Scientist: The target is a SAC3/GANP/THP3 conserved domain-containing protein from Palpitomonas bilix: MGTREPKNEFEFAAYRILYCTCRRDWQRLIEEMLQLSTAAKEHAAVKHALLVRKAVMTENYHKLFALYRSAPFMSSYVMDISVAEWRYKALKQSVQAFRPTVSVEFMAELLGMRTVSSAVEYLHNHGAVTKDTNGSHVVDAKASVSSITPVSLSSTLDVGQAAEEKQFFRK

The starting minibinder is: SIEEKIKKLLSKIIDDPEEIEDLMIMIRNKEGVEAFIKIVEKQPGKLSKKDKNELLKLLKELKKEIEKEEKKKKKKK

Computed backbone of the complex, before any changes:
Amino acid sequence: MGTREPKNEFEFAAYRILYCTCRRDWQRLIEEMLQLSTAAKEHAAVKHALLVRKAVMTENYHKLFALYRSAPFMSSYVMDISVAEWRYKALKQSVQAFRPTVSVEFMAELLGMRTVSSAVEYLHNHGAVTKDTNGSHVVDAKASVSSITPVSLSSTLDVGQAAEEKQFFRK
Amino acid sequence: SIEEKIKKLLSKIIDDPEEIEDLMIMIRNKEGVEAFIKIVEKQPGKLSKKDKNELLKLLKELKKEIEKEEKKKKKKK
């Protein structure tokens, strides 16, 4: 082989695994996993990518966001492709599992947010109901089950105009 | 079980049992098992033609069981 395996080669294998995971390209993901060399499997980035794949497949969002925060090299930037989808799924899972409330501090950790204020903003932008009782700020999980949305309320698309024009195009 | 039979065939071409377990996790859903069927169909592989055909048979049986379980979940909701 004229090319030495540059140290980056295993990083890029990890990025391909992460990308396939984010895009749900299961066939290519299986092919990439089956082609990993023993040396690649020992590399920190590849180990991390395989753990991310497992967390996604098992819907373990608490572990997924721990892996996001501890991502080596450039791996978190690849994961950013799906972070919005994963945060919504984590939010949906948590409001279904926790009764009657869950702290905003726990939600910040679960959603992979660096600050509680960012988590509260995210929660409100996605339709979660919060309340503050005697200095304790919580998500009202029961009230939030029916109101949460995958698309931020502050960035709702204007679908009416384009869709109505297509509907009025009659054959 | 179907899964144990699949693992036994895979052990003929995959040395690492943890890799076999990871693959089994990936194919325990409709999209994953369909993807693996396509991979097996395309590869000449190290498996004999008899073993390859048996693996494909088992994977198609697994797919049917997954589809049956998905129908049960829809009826309960």

Colleague: Every structure and outcome here is a computed prediction, and nothing comes from measurement.

Scientist: What do the binder swaps p.Glu19Asp and p.Ala35Lys together do to affinity?

Colleague: They lower predicted affinity sharply, leaving no reliable pose. In the parent, Glu19 forms a salt bridge with target Lys41, and Ala35 nestles against target Trp26 and Gln27. Aspartate may be too short, or lysine too bulky, but the pair can't be separated. The parent stays.

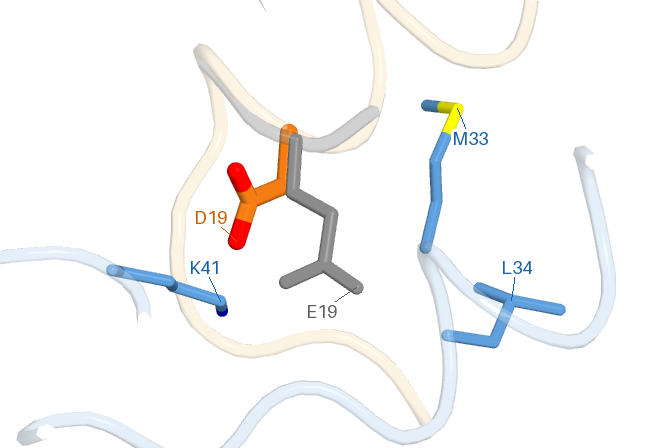
The p.Glu19Asp swap, overlaid on the parent's pose near target Met33, Leu34 and Lys41, with the old side chain gray, the new one orange and target residues blue. These views use one predicted model apiece and draw its polar contacts as dashes; the description keeps to bonds found in a majority of the models.

Scientist: Do p.Ile25Val and p.Phe36Ser compromise recognition?

Colleague: Yes, predicted recognition suffers, and the pose becomes uncertain. Binder Ile25 only grazes target Lys54 and Met57, while Phe36 rests on target Ile30. Replacing that ring with a small polar group could uncover a hydrophobic patch, though either swap may contribute.

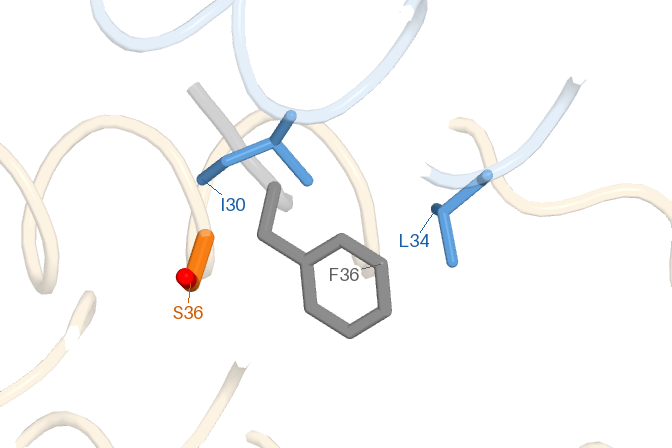
The p.Phe36Ser swap beside target Ile30 and Leu34.

Scientist: Explain what p.Ile39Pro, in helix 3, does to binding.

Colleague: It leaves predicted binding about the same. Proline meets target Gln27, Ile30 and Glu31, just as isoleucine does. Elsewhere, binder Met26 trades target Leu29, Met33 and Arg53 for Trp26, and binder Asp22 gains contact with target Lys54. Proline often disturbs helices, yet seems tolerated here. The parent stays.

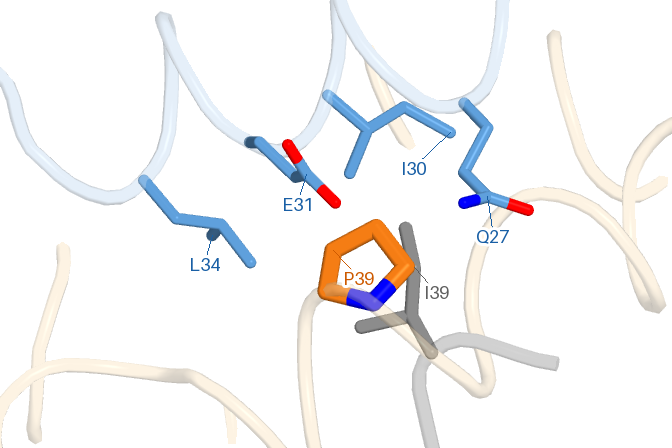
The p.Ile39Pro swap among target Gln27, Ile30, Glu31 and Leu34.

Scientist: Which way does binding move with p.Asn29Gln and p.Ile39Val?

Colleague: Upward, in the prediction, so this mutant becomes the parent. Binder loop residue 29 skims target Met57 before and after, and Val39 keeps isoleucine's contacts with target Gln27, Ile30 and Glu31. The contacts don't explain the gain, and neither swap can take sole credit.

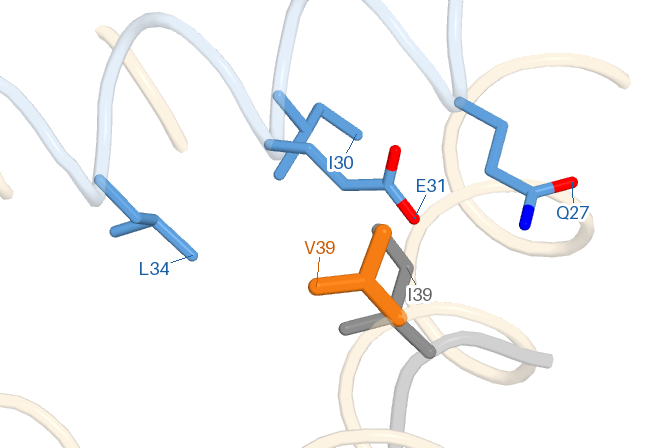
The p.Ile39Val swap with target Gln27, Ile30, Glu31 and Leu34.

Scientist: With p.Lys38Asp, would the binder hold on more firmly?

Colleague: No, less firmly, as modelled. Lys38 in helix 3 lies against target Gln27, which the shorter aspartate hardly reaches. Binder Lys42 also loses its salt bridge to target Glu31. Both the lost length and a new negative charge near that glutamate may matter.

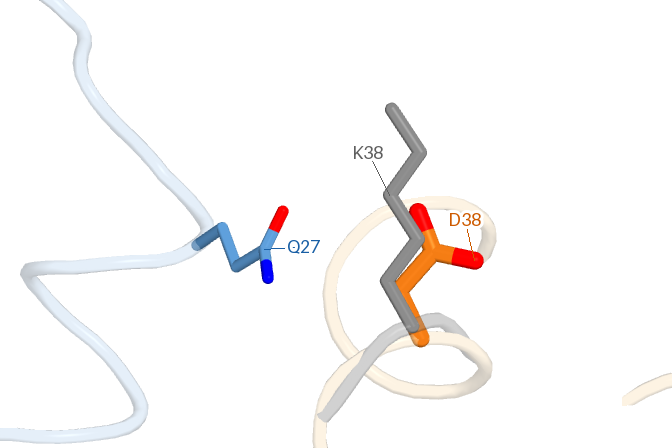
The p.Lys38Asp swap next to target Gln27.

Scientist: How do p.Ile25Asn and p.Met26Glu affect affinity?

Colleague: Predicted affinity falls steeply, with no dependable pose. In the parent's helix 2, Ile25 leans on target Lys54, while Met26 sits among target Trp26, Leu29, Ile30, Met33, Arg53 and Met57. Burying a charge in that largely hydrophobic site is probably costly, although the asparagine may share the blame.

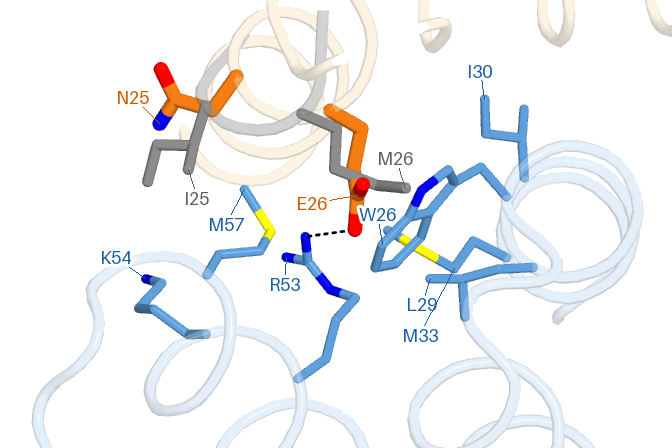
The p.Met26Glu and p.Ile25Asn swaps with target Trp26, Leu29, Ile30, Met33, Arg53, Lys54 and Met57.

Scientist: Is recognition compromised by p.Val39Ser and p.Lys42Val?

Colleague: Yes, severely: the prediction no longer places the binder with confidence. Binder Val39 covers target Gln27, Ile30 and Glu31, and Lys42 pairs with that glutamate. Serine offers less nonpolar surface and valine cannot form a salt bridge, so either loss could matter.

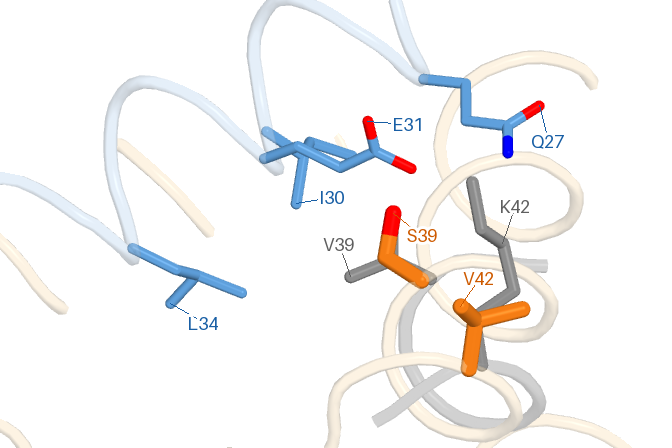
The p.Val39Ser and p.Lys42Val swaps facing target Gln27, Ile30, Glu31 and Leu34.

Scientist: Tell me what p.Gly32Pro does to binding.

Colleague: It enhances predicted binding, and this mutant is the new parent. Gly32, early in helix 3, scarcely contacts target Trp26 and Ile30. Proline settles against target Trp26 and Met57, though binder Met26 loses contact with target Arg53. The proline ring likely adds useful nonpolar surface and may stiffen the helix's start.

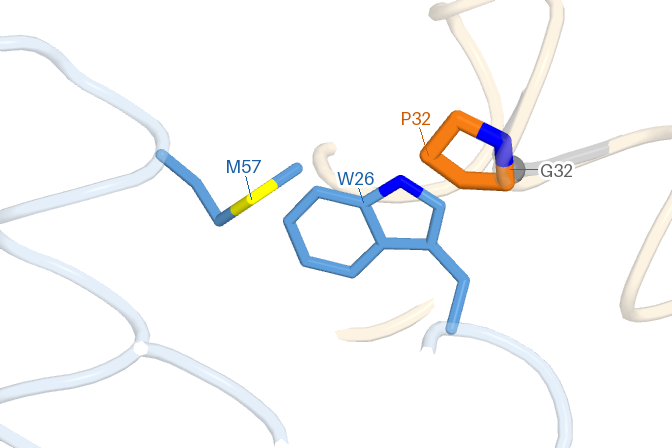
The p.Gly32Pro swap beside target Trp26 and Met57.

Scientist: In which direction does p.Lys73Arg move binding?

Colleague: Nowhere; predicted binding stays essentially flat. This helix 4 position makes no lasting contact with the target as either residue, and the charge is conserved. The parent keeps its lysine.

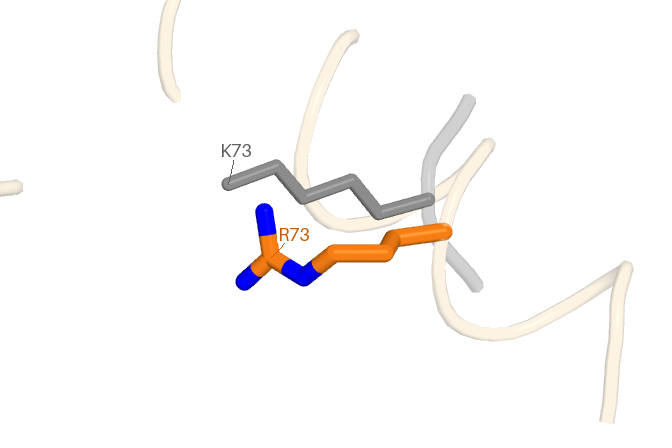
The p.Lys73Arg swap, with no target residue near enough to draw.

Scientist: Would p.Asp22Trp give a firmer grip?

Colleague: No, the predicted grip is looser. Asp22 in helix 2 forms salt bridges with target Arg53 and Lys54. Tryptophan instead lies against target Leu29, Met33 and Arg53, while binder Asp16 gains a bridge to target Lys41 and binder Glu19 meets target Met33. Those additions apparently don't repay the lost charge pairing.

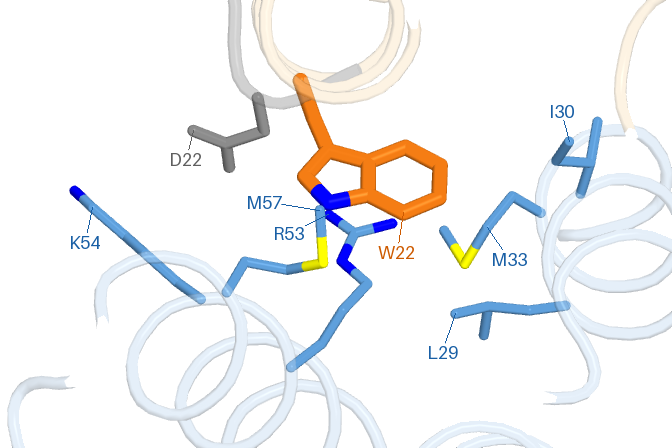
The p.Asp22Trp swap amid target Leu29, Ile30, Met33, Arg53, Lys54 and Met57.

Scientist: What does p.Ile25Glu do to affinity?

Colleague: It raises predicted affinity, so this mutant becomes the parent. Binder Ile25 only brushes target Thr58, whereas glutamate rests on it and forms a salt bridge with target Arg53. Binder Asp16 also pairs with target Lys41, and binder Met26 gains target Met33 and Arg53 while leaving Trp26. Binder Asp22 loses target Lys54, but another acid seems to suit this basic patch.

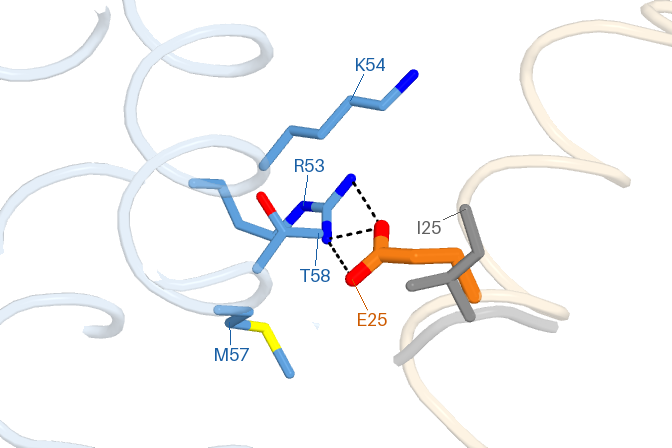
The p.Ile25Glu swap near target Arg53, Lys54, Met57 and Thr58.

Scientist: Does combining p.Glu25Trp with p.Phe36Tyr compromise recognition?

Colleague: Yes, modelled recognition declines. Binder Trp25 spreads over target Lys54, Met57 and Thr58 but gives up the Arg53 salt bridge, while Tyr36 keeps phenylalanine's contact with target Ile30. The binder also loses Asp16's bridge to target Lys41, Met26's contact with target Arg53, and Gln29's hydrogen bond to the target Met57 backbone, though Gln29 now leans on that residue. Lost polar pairing is a plausible cause, but tyrosine's share is unknown.

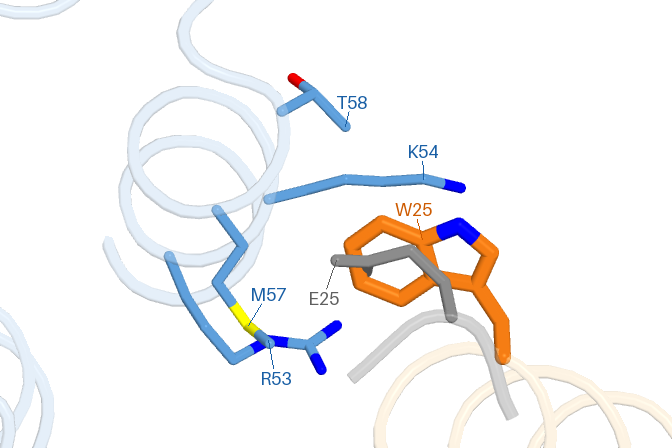
The p.Glu25Trp swap with target Arg53, Lys54, Met57 and Thr58.

Scientist: Explain the effect of p.Glu31Val on binding.

Colleague: It greatly impairs predicted binding. The binder's Glu31, in helix 3, hydrogen-bonds to target Trp26. Valine touches target Trp26 and Met57, but its side chain cannot accept that bond. Binder Asp16 and Glu25 lose their salt bridges too, and Glu25 leaves target Thr58, suggesting that the hydrogen bond helps position the whole binder.

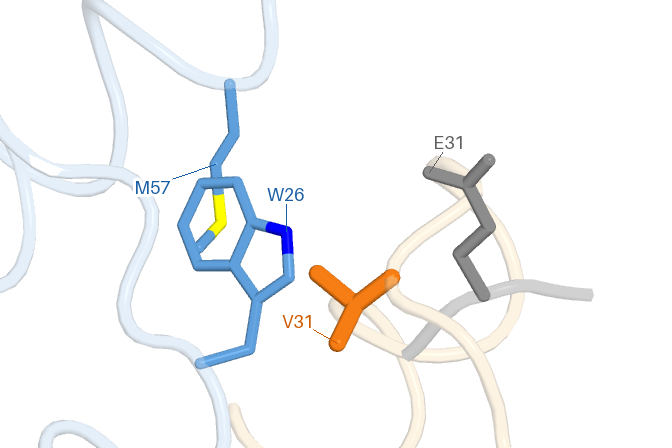
The p.Glu31Val swap by target Trp26 and Met57, with the parent overlaid on the mutant's pose.

Scientist: Where does binding go with p.Leu23Ile?

Colleague: Far downward, by prediction. Leu23 in helix 2 only lightly contacts target Ile30, Met33 and Leu34. Isoleucine makes no persistent contact, and the binder adopts a different pose. Such light contacts hardly explain the drop; perhaps branching close to the backbone upsets the helix or its packing.

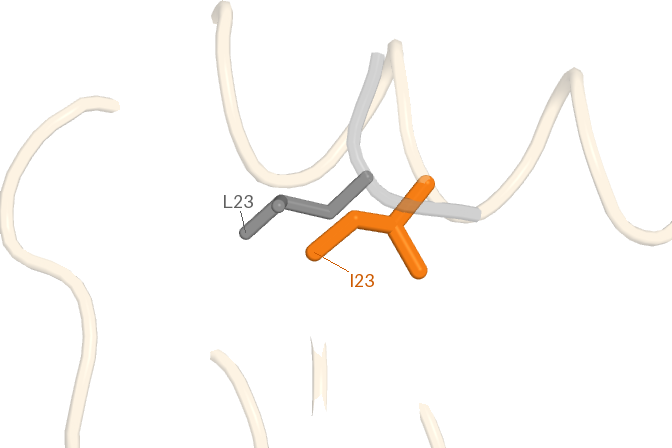
The p.Leu23Ile swap, with the parent overlaid on the mutant's pose and no target residue near enough to draw.

Scientist: Would the binder hold more firmly with p.Asp22Lys?

Colleague: No, far less firmly in the prediction, which yields no trustworthy pose. The swap removes binder Asp22's salt bridge to target Arg53 and puts a positive charge in its place. Repulsion could explain the severity, and the tryptophan result also suggests that this position favors an acid.

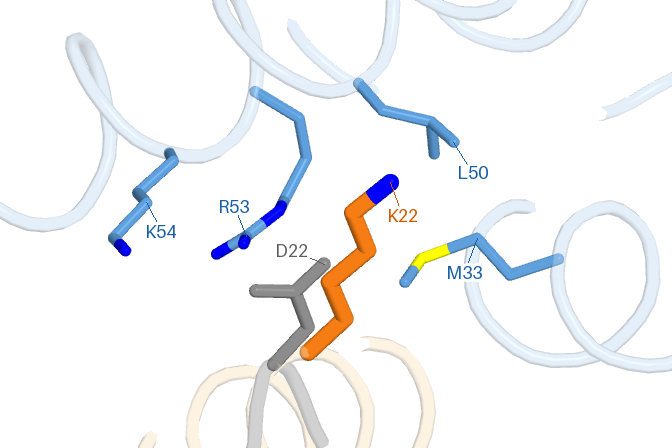
The p.Asp22Lys swap, overlaid on the parent's pose near target Met33, Leu50, Arg53 and Lys54.

Scientist: What happens to affinity with p.Gln29Trp?

Colleague: Predicted affinity drops. In the parent's loop, Gln29 hydrogen-bonds to the backbone of target Met57, a residue that tryptophan merely grazes. Binder Glu31 also loses its hydrogen bond to target Trp26. A slim, flexible amide seems to fit here better than a bulky ring.

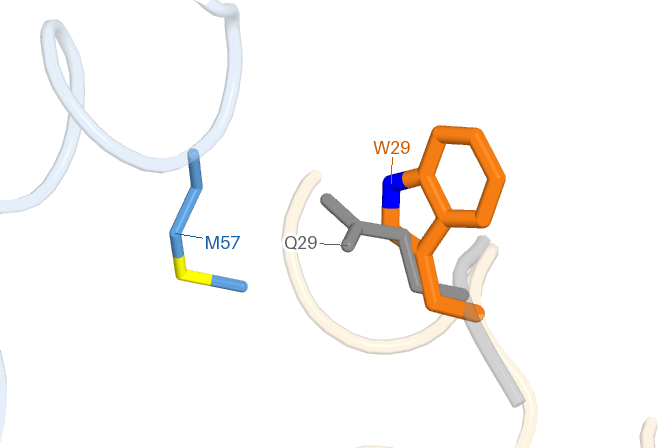
The p.Gln29Trp swap next to target Met57.

Scientist: Do p.Asp16Met and p.Glu25Leu compromise recognition?

Colleague: Yes, predicted recognition weakens. In a binder loop, Met16 has no stable target contact where aspartate pairs with target Lys41. Binder Leu25 leans on target Lys54, abandoning Arg53 and Thr58. Binder Glu19 gains packing against target Lys41, and binder Met26 against target Trp26, but this apparently doesn't offset the lost salt bridges. Neither swap's share is isolated.

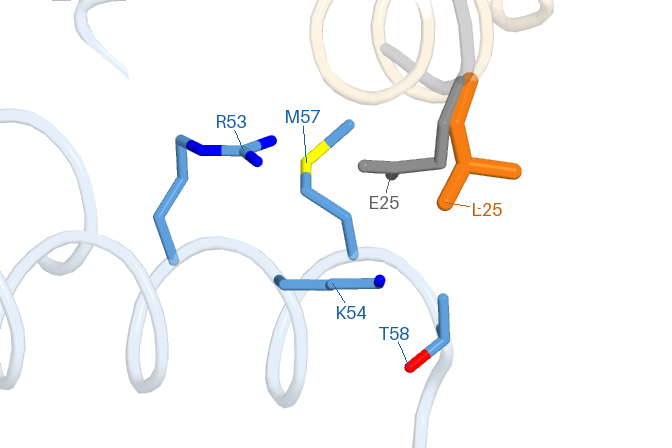
The p.Glu25Leu swap near target Arg53, Lys54, Met57 and Thr58.

Scientist: Which design comes out best overall?

Colleague: The one carrying p.Ile25Glu, p.Asn29Gln, p.Gly32Pro and p.Ile39Val. It is predicted to bind far better than the starting design, with a confidently modelled interface.

Its sequence is: SIEEKIKKLLSKIIDDPEEIEDLMEMIRQKEPVEAFIKVVEKQPGKLSKKDKNELLKLLKELKKEIEKEEKKKKKKK

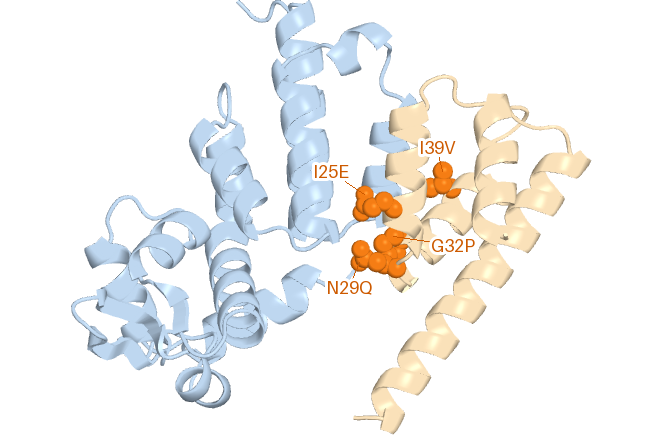
The whole final complex, with the target pale blue, the binder pale orange and side chains that differ from the start as orange spheres.

Scientist: So what does this target want from a binder?

Colleague: The predictions favor a nonpolar center with matched charges around it. Binder Met26 and Phe36 cover the patch around target Ile30, while compact Pro32, Ala35 and Val39 fit along target Trp26, Gln27, Ile30 and Met57. Acids suit binder positions 22 and 25, facing target Arg53, and probably 16 and 19, facing target Lys41. Lysines suit binder positions 38 and 42, by target Gln27 and Glu31. Binder Glu31 and Gln29 supply hydrogen bonds to target Trp26 and the Met57 backbone.

The predictions disfavor trading those polar partners for hydrophobic side chains, reversing the charge at binder position 22 or 38, and replacing binder Leu23 with even its isomer, isoleucine. Polar or charged residues in the nonpolar center also look risky, although that evidence comes only from paired swaps.